# Reshaping a minibinder against the RecR Toprim domain

The surface this binder covers is a hydrophobic patch formed by strands, a helix and nearby loops, with charged side chains and exposed backbone around its rim. It belongs to the Toprim domain of recombination protein RecR from Mycoplasmopsis pulmonis.

Target sequence: KQLMIFETTSDALKFEKLGIYRGKYFIIKNLIENVKNANEPKWKDKLLHYASNFEEIIIALNPTIEGQITSNYIKVILEEVALKVTKLAQGLP

Starting minibinder, 87 residues: SPEKEEVDIYLYKSGRARYEGVLRGKRYVLDMPANGFLRFIVRLMARILKDVKIEEDEKGVHYTFRVSPDQFQKILDFMIENKKENQ

This is the structural model for those sequences.
Amino acid sequence: KQLMIFETTSDALKFEKLGIYRGKYFIIKNLIENVKNANEPKWKDKLLHYASNFEEIIIALNPTIEGQITSNYIKVILEEVALKVTKLAQGLP
Amino acid sequence: SPEKEEVDIYLYKSGRARYEGVLRGKRYVLDMPANGFLRFIVRLMARILKDVKIEEDEKGVHYTFRVSPDQFQKILDFMIENKKENQ
């Protein structure tokens, strides 16, 4: 049972149209742009509660600077509660 | 019942991408830019689909997906739409 995390609904819909994925989606509308002030994202608690229902979390944020920052943050908070996390945005452009 | 069909996607270092496949005897060949979104989606496809072969050479990366005819059509439709949006 898988949860895939996208930045936008548009990206998720384009992927859904491929008909190859049977899991659920979570949309992160507000990326973490920098680490100043260290404010918690408003979506953190909702993500943690929803993600607890899944066996694998796939982070599919675009590989921009903000996407990488947000992906690392998500990986840390989900692994703190022992969820299995896979980052797909790591690697080539 | 029909067997799985092959979809070949080449992501070249030149910045181009090529899609090849045969469905119901008809051959499809598409060329388009290999932008970041396309590369990202192809990598997601490779993670989700179990029947994929990945080969790398001096020209780039070649993905061979074996999919049902219905999945073939949906991937083809995605590639056609992506080509139109980036022309």

Nothing was measured in a lab: the structures were predicted, and each effect was judged from the computed interface.

Initially, the binder's first helix laid I41, L44 and I48 across the patch around target F15, while its second helix covered target K14, L18 and I20. Each candidate was made from the best design so far, called the parent. Substituted positions always belong to the binder.

## L49W and K74V

Here L to W at position 49 and K to V at position 74 sharply lowered predicted binding. The original residues had touched target I20 and L18, respectively. The candidate could not be placed reliably, leaving the cause unclear.

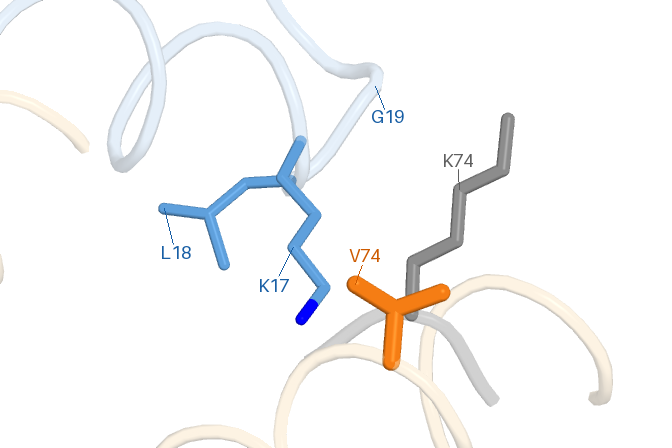
K74V near target K17, L18 and G19, with the old side chain gray, the new one orange and target residues blue. Only one of the repeated predictions is pictured each time, with dashes for its possible hydrogen bonds; the text counts only contacts that most of the models share.

## F37R, L44W and F78M

With F to R at position 37, L to W at 44 and F to M at 78, the interface was predicted to bind far worse. No dependable arrangement emerged. Tryptophan may have crowded the space among target M4, F15 and L88, though any substitution could have contributed.

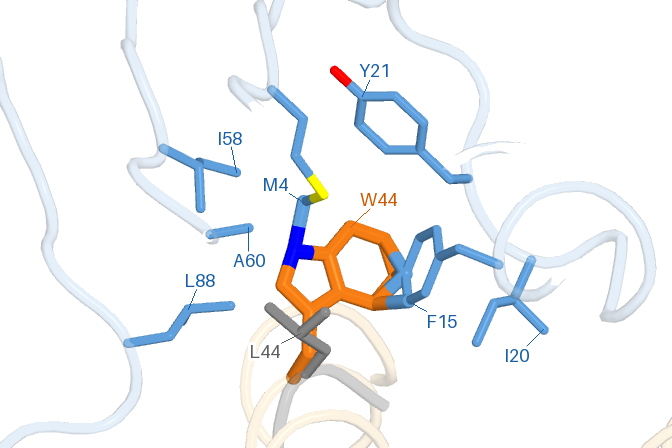
L44W among target M4, F15 and L88.

## F40Y

The substitution of F to Y at position 40 left the modelled interaction about the same. This first-helix ring still lay against target A60 and L88, and added hydrogen bonds to the backbone of I59, A60 and L61. The cost of stripping water from its hydroxyl may have offset them.

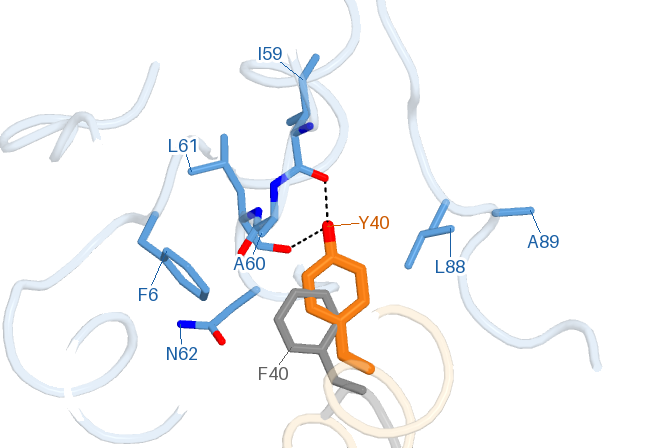
F40Y beside target I59, A60, L61 and L88.

## L44F and K74R

With L to F at position 44 and K to R at 74, predicted binding was stronger than in the parent. F44 traded target F6 and A60 for I20 and Y21. R74 hydrogen-bonded to the backbone of target K17, and binder Q71 to that of target L18. Both substitutions were carried forward, their separate contributions unknown.

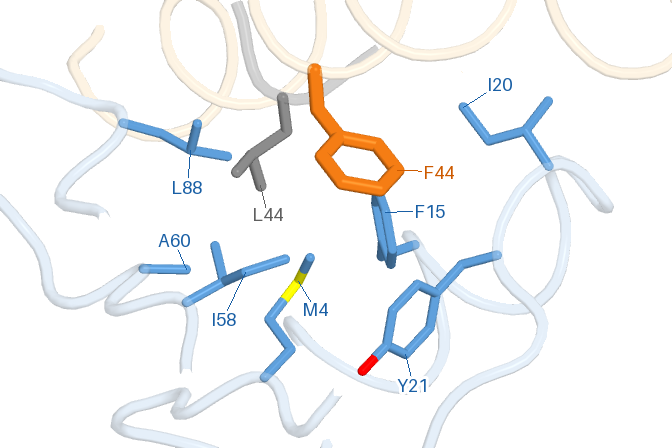
L44F among target M4, F15, I20 and Y21.

## R74Q

In the modelled complex, the candidate with R to Q at position 74 bound less favorably than the parent. Glutamine still touched target L18, but the hydrogen bonds to the target backbone from positions 74 and 71 disappeared. Arginine's long reach probably steadied the second helix.

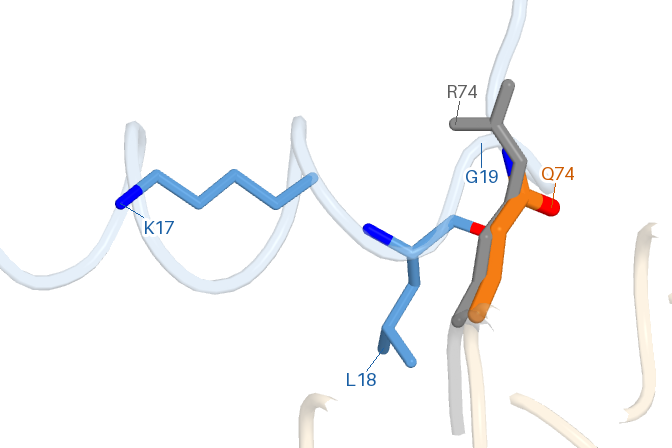
R74Q beside target K17, L18 and G19.

## E56M

Once E to M at position 56 was in the sequence, expected affinity was essentially unchanged. This binder strand position went from having no lasting partner to touching target P93, apparently too peripheral a contact to matter.

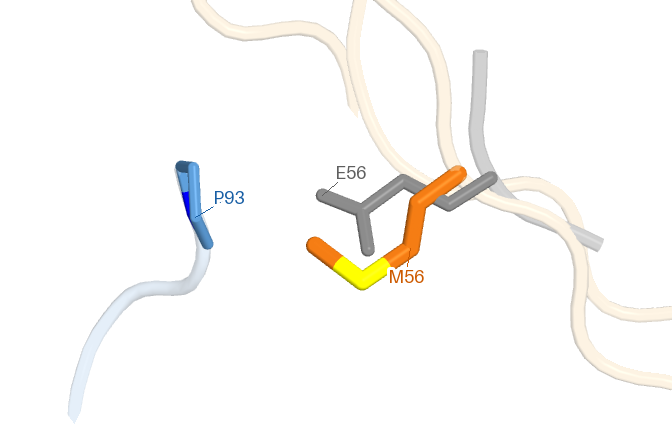
Binder E56M near target P93.

## I41L and E81Q

Here I to L at position 41 and E to Q at 81 lowered predicted binding. L41 kept target F15 and added L18, but neutral Q81 lost a salt bridge to target K17 and only grazed K14. The lost charge pairing may have outweighed the extra packing.

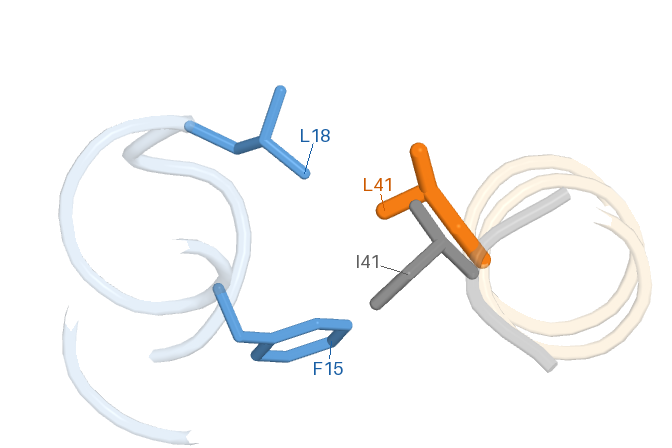
I41L beside target F15 and L18.

## E56I and F78E

For the candidate with E to I at position 56 and F to E at 78, computed binding was far worse, with no trustworthy placement. F78 had covered target K14 and L18, and a carboxylate would plausibly make a poor neighbor for that leucine.

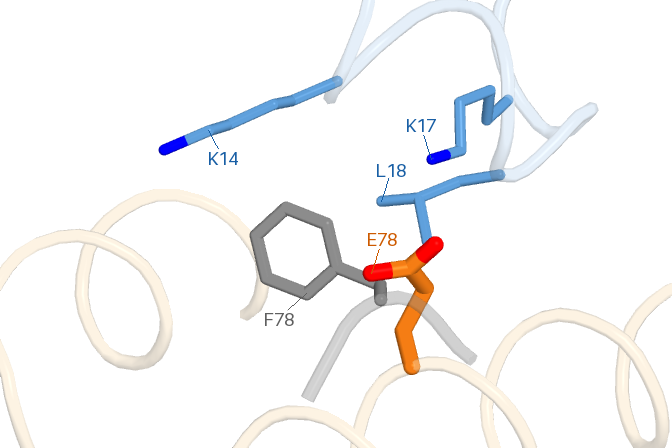
F78E near target K14, K17 and L18.

## R39M, I75K and E85Q

Together, R to M at position 39, I to K at 75 and E to Q at 85 greatly weakened the predicted interaction. R39 had hydrogen-bonded to the backbone of target P93, I75 had brushed L18, and E85 had paired with K14. The new complex was too uncertain to interpret.

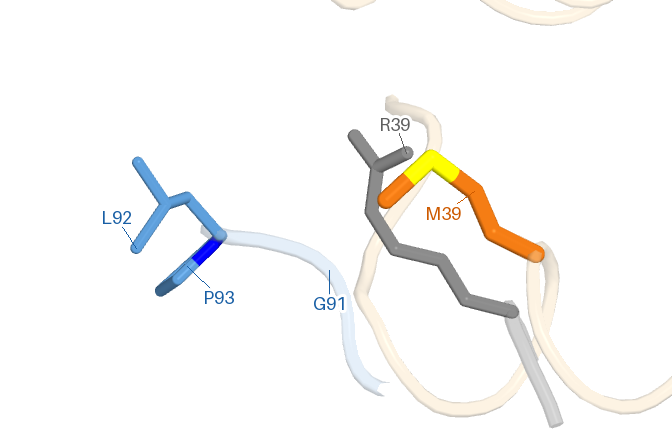
R39M near target G91, L92 and P93.

## R43E, R74E and I75A

With R to E at positions 43 and 74 and I to A at 75, predicted binding was far weaker than in the parent. The geometry was unresolved, but glutamate cannot donate hydrogen bonds as the arginines probably had to the target backbone at A89, Q90 and K17.

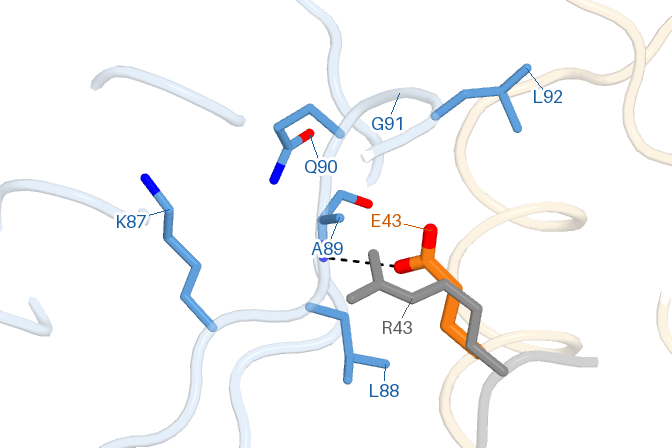
R43E near target A89, Q90 and L92.

## R74S

In the modelled complex, R to S at position 74 made binding less favorable. Like glutamine, serine stayed against target L18 but lost the K17 backbone, while binder F78 and E81 lost their packing against target K14. Polarity without reach seemed insufficient.

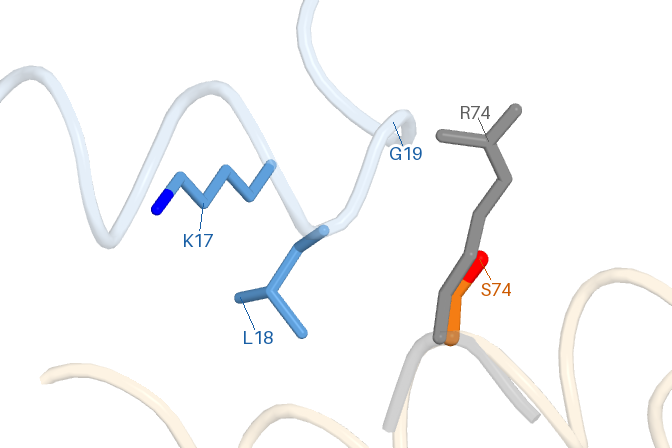
R74S beside target K17, L18 and G19.

## F40N

Once F to N at position 40 was in place, expected affinity was higher, and this candidate became the parent. Asparagine kept target L88 and hydrogen-bonded to the L61 backbone. Binder F37 gained a backbone hydrogen bond to target N62, and binder I41 reached target F6. Since tyrosine had also bonded to L61 without benefit, asparagine's smaller size may have let the helix settle closer.

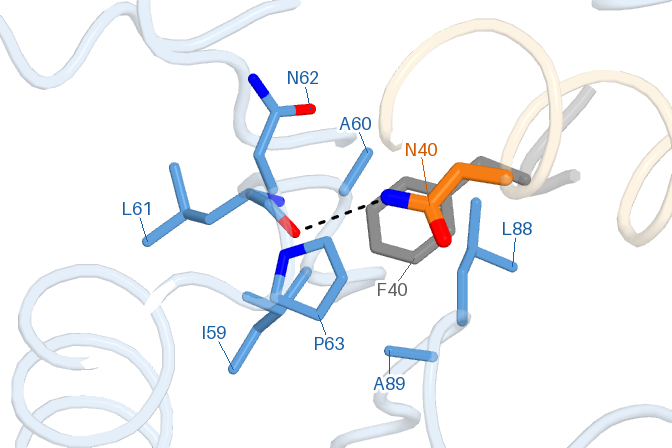
F40N beside target L61, N62 and L88.

## F37E, M45I and E85I

Here F to E at position 37, M to I at 45 and E to I at 85 sharply lowered predicted binding. Position 37 lost target F6 and D11, perhaps repelled by the latter's charge, and position 85 lost its salt bridge to target K14. Although I45 added target L18, the binder shifted and N40 lost its hold.

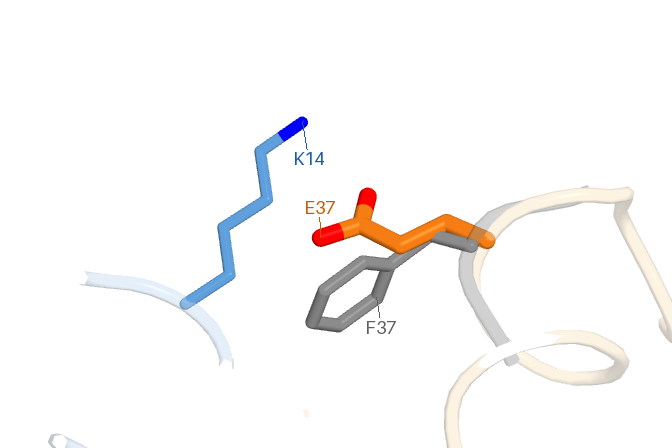
F37E near target K14, with the old binder overlaid on the new pose.

## F44L, I48F and Q71K

With F to L at position 44, I to F at 48 and Q to K at 71, the interface was predicted to bind better. Where I48 had only grazed target I20, F48 spread across Q2, M4, F15, I20, Y21 and I58. L44 withdrew from target I20 and Y21, plausibly making room. K71 exchanged a backbone hydrogen bond for packing against target G19 and I20. All three were carried forward, none tested alone.

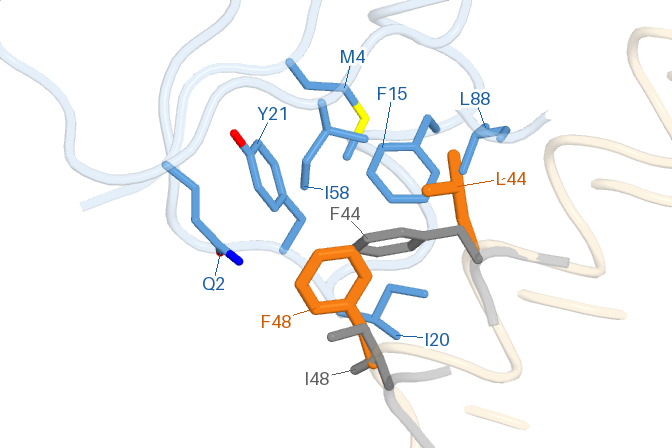
F44L and I48F among target M4, F15, I20 and Y21.

## L44I, R47S and R74K

The combination of L to I at position 44, R to S at 47 and R to K at 74 greatly weakened the modelled interaction. I44 kept leucine's partners, but S47 lost the salt bridge to target E56, and K74 missed the target's K17 backbone. These polar losses seemed the likelier cause.

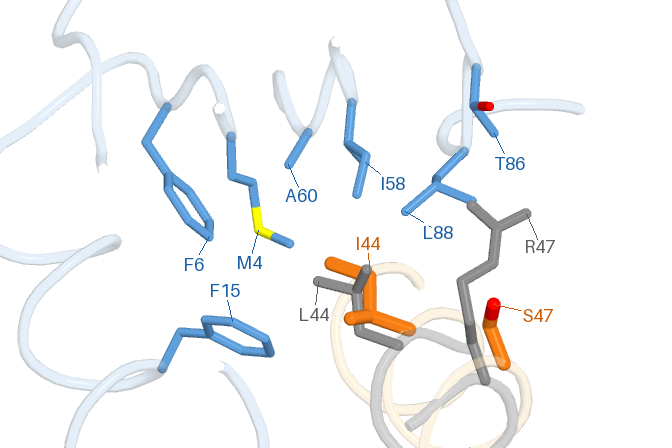
L44I and R47S near target M4, F15, T86 and L88.

## F37K, N40V and K71Y

With F to K at position 37, N to V at 40 and K to Y at 71, predicted binding was weaker than in the parent. K37 formed a salt bridge with target D11 but sat near the like-charged K14. Y71 hydrogen-bonded to the target backbone at L18, while V40 and R74 lacked the earlier bonds at L61 and K17.

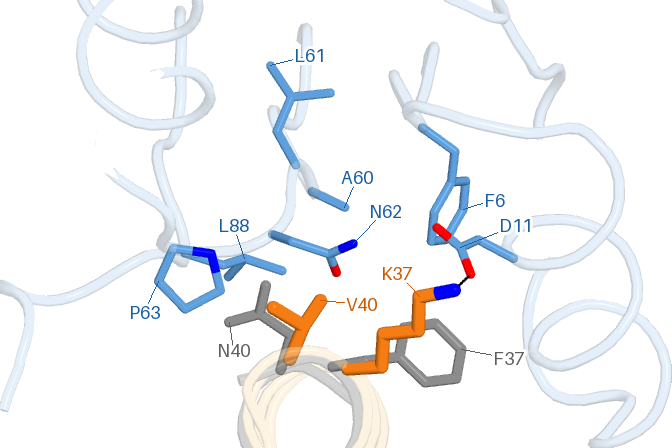
F37K and N40V near target D11, A60 and L61.

## F78V and E85G

In the modelled complex, F to V at position 78 and E to G at 85 made binding far less favorable. Valine still touched target K14 and L18, but glycine gave up the salt bridge to K14. Both residues also suit helices poorly, which may have added to the damage.

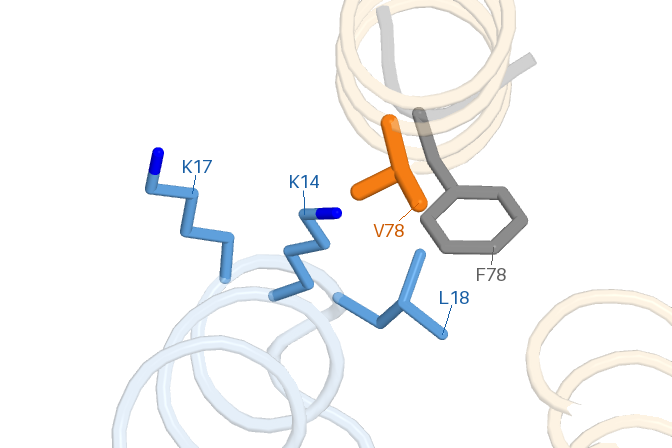
F78V beside target K14, K17 and L18.

## D57T and N82F

Once D to T at position 57 and N to F at 82 were introduced, expected affinity stayed about the same. Neither the strand position nor the second-helix position engaged the target consistently, before or after, and the parent was kept.

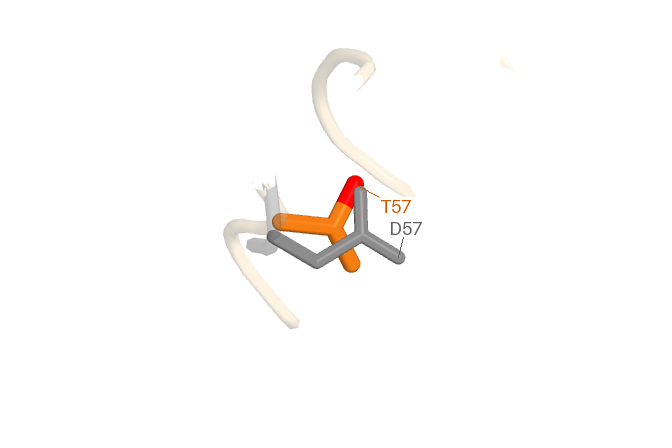
D57T, with no target residue close enough to draw.

## The best design and what this target wants

The best design came from the F44L, I48F and Q71K candidate: SPEKEEVDIYLYKSGRARYEGVLRGKRYVLDMPANGFLRNIVRLMARFLKDVKIEEDEKGVHYTFRVSPDKFQRILDFMIENKKENQ

It differed from the start by carrying N40, F48, K71 and R74, and was predicted to bind far better.

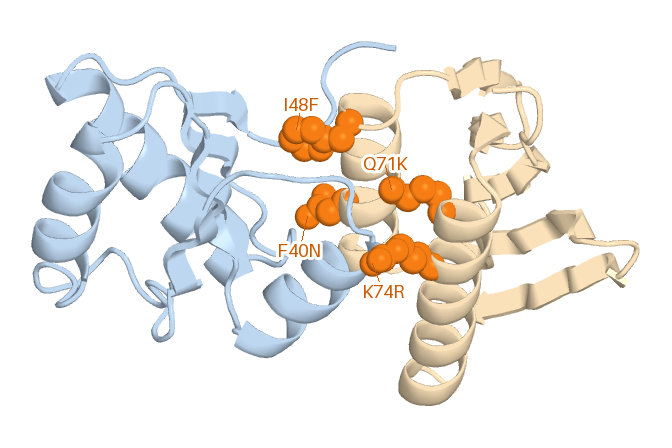
The final complex, with the target pale blue, the binder pale orange and side chains that differ from the start as orange spheres.

The predictions favored a hydrophobic center: binder I41, L44, M45 and F48 over target M4, F15, L18 and I20, flanked by binder F37 and F78. The best combination put leucine at 44 and the aromatic ring at 48.

At the rim, they favored side chains sized to meet the target's backbone, with compact asparagine at 40 and long arginine at 74. These preferences had the support of single substitutions. Evidence for keeping the salt bridges from binder R47 to target E56 and from binder E85 to target K14 came only from combined changes.

The predictions argued against shortening R74 and, less directly, against removing those salt bridges or replacing the rings at 37 and 78 with charged side chains.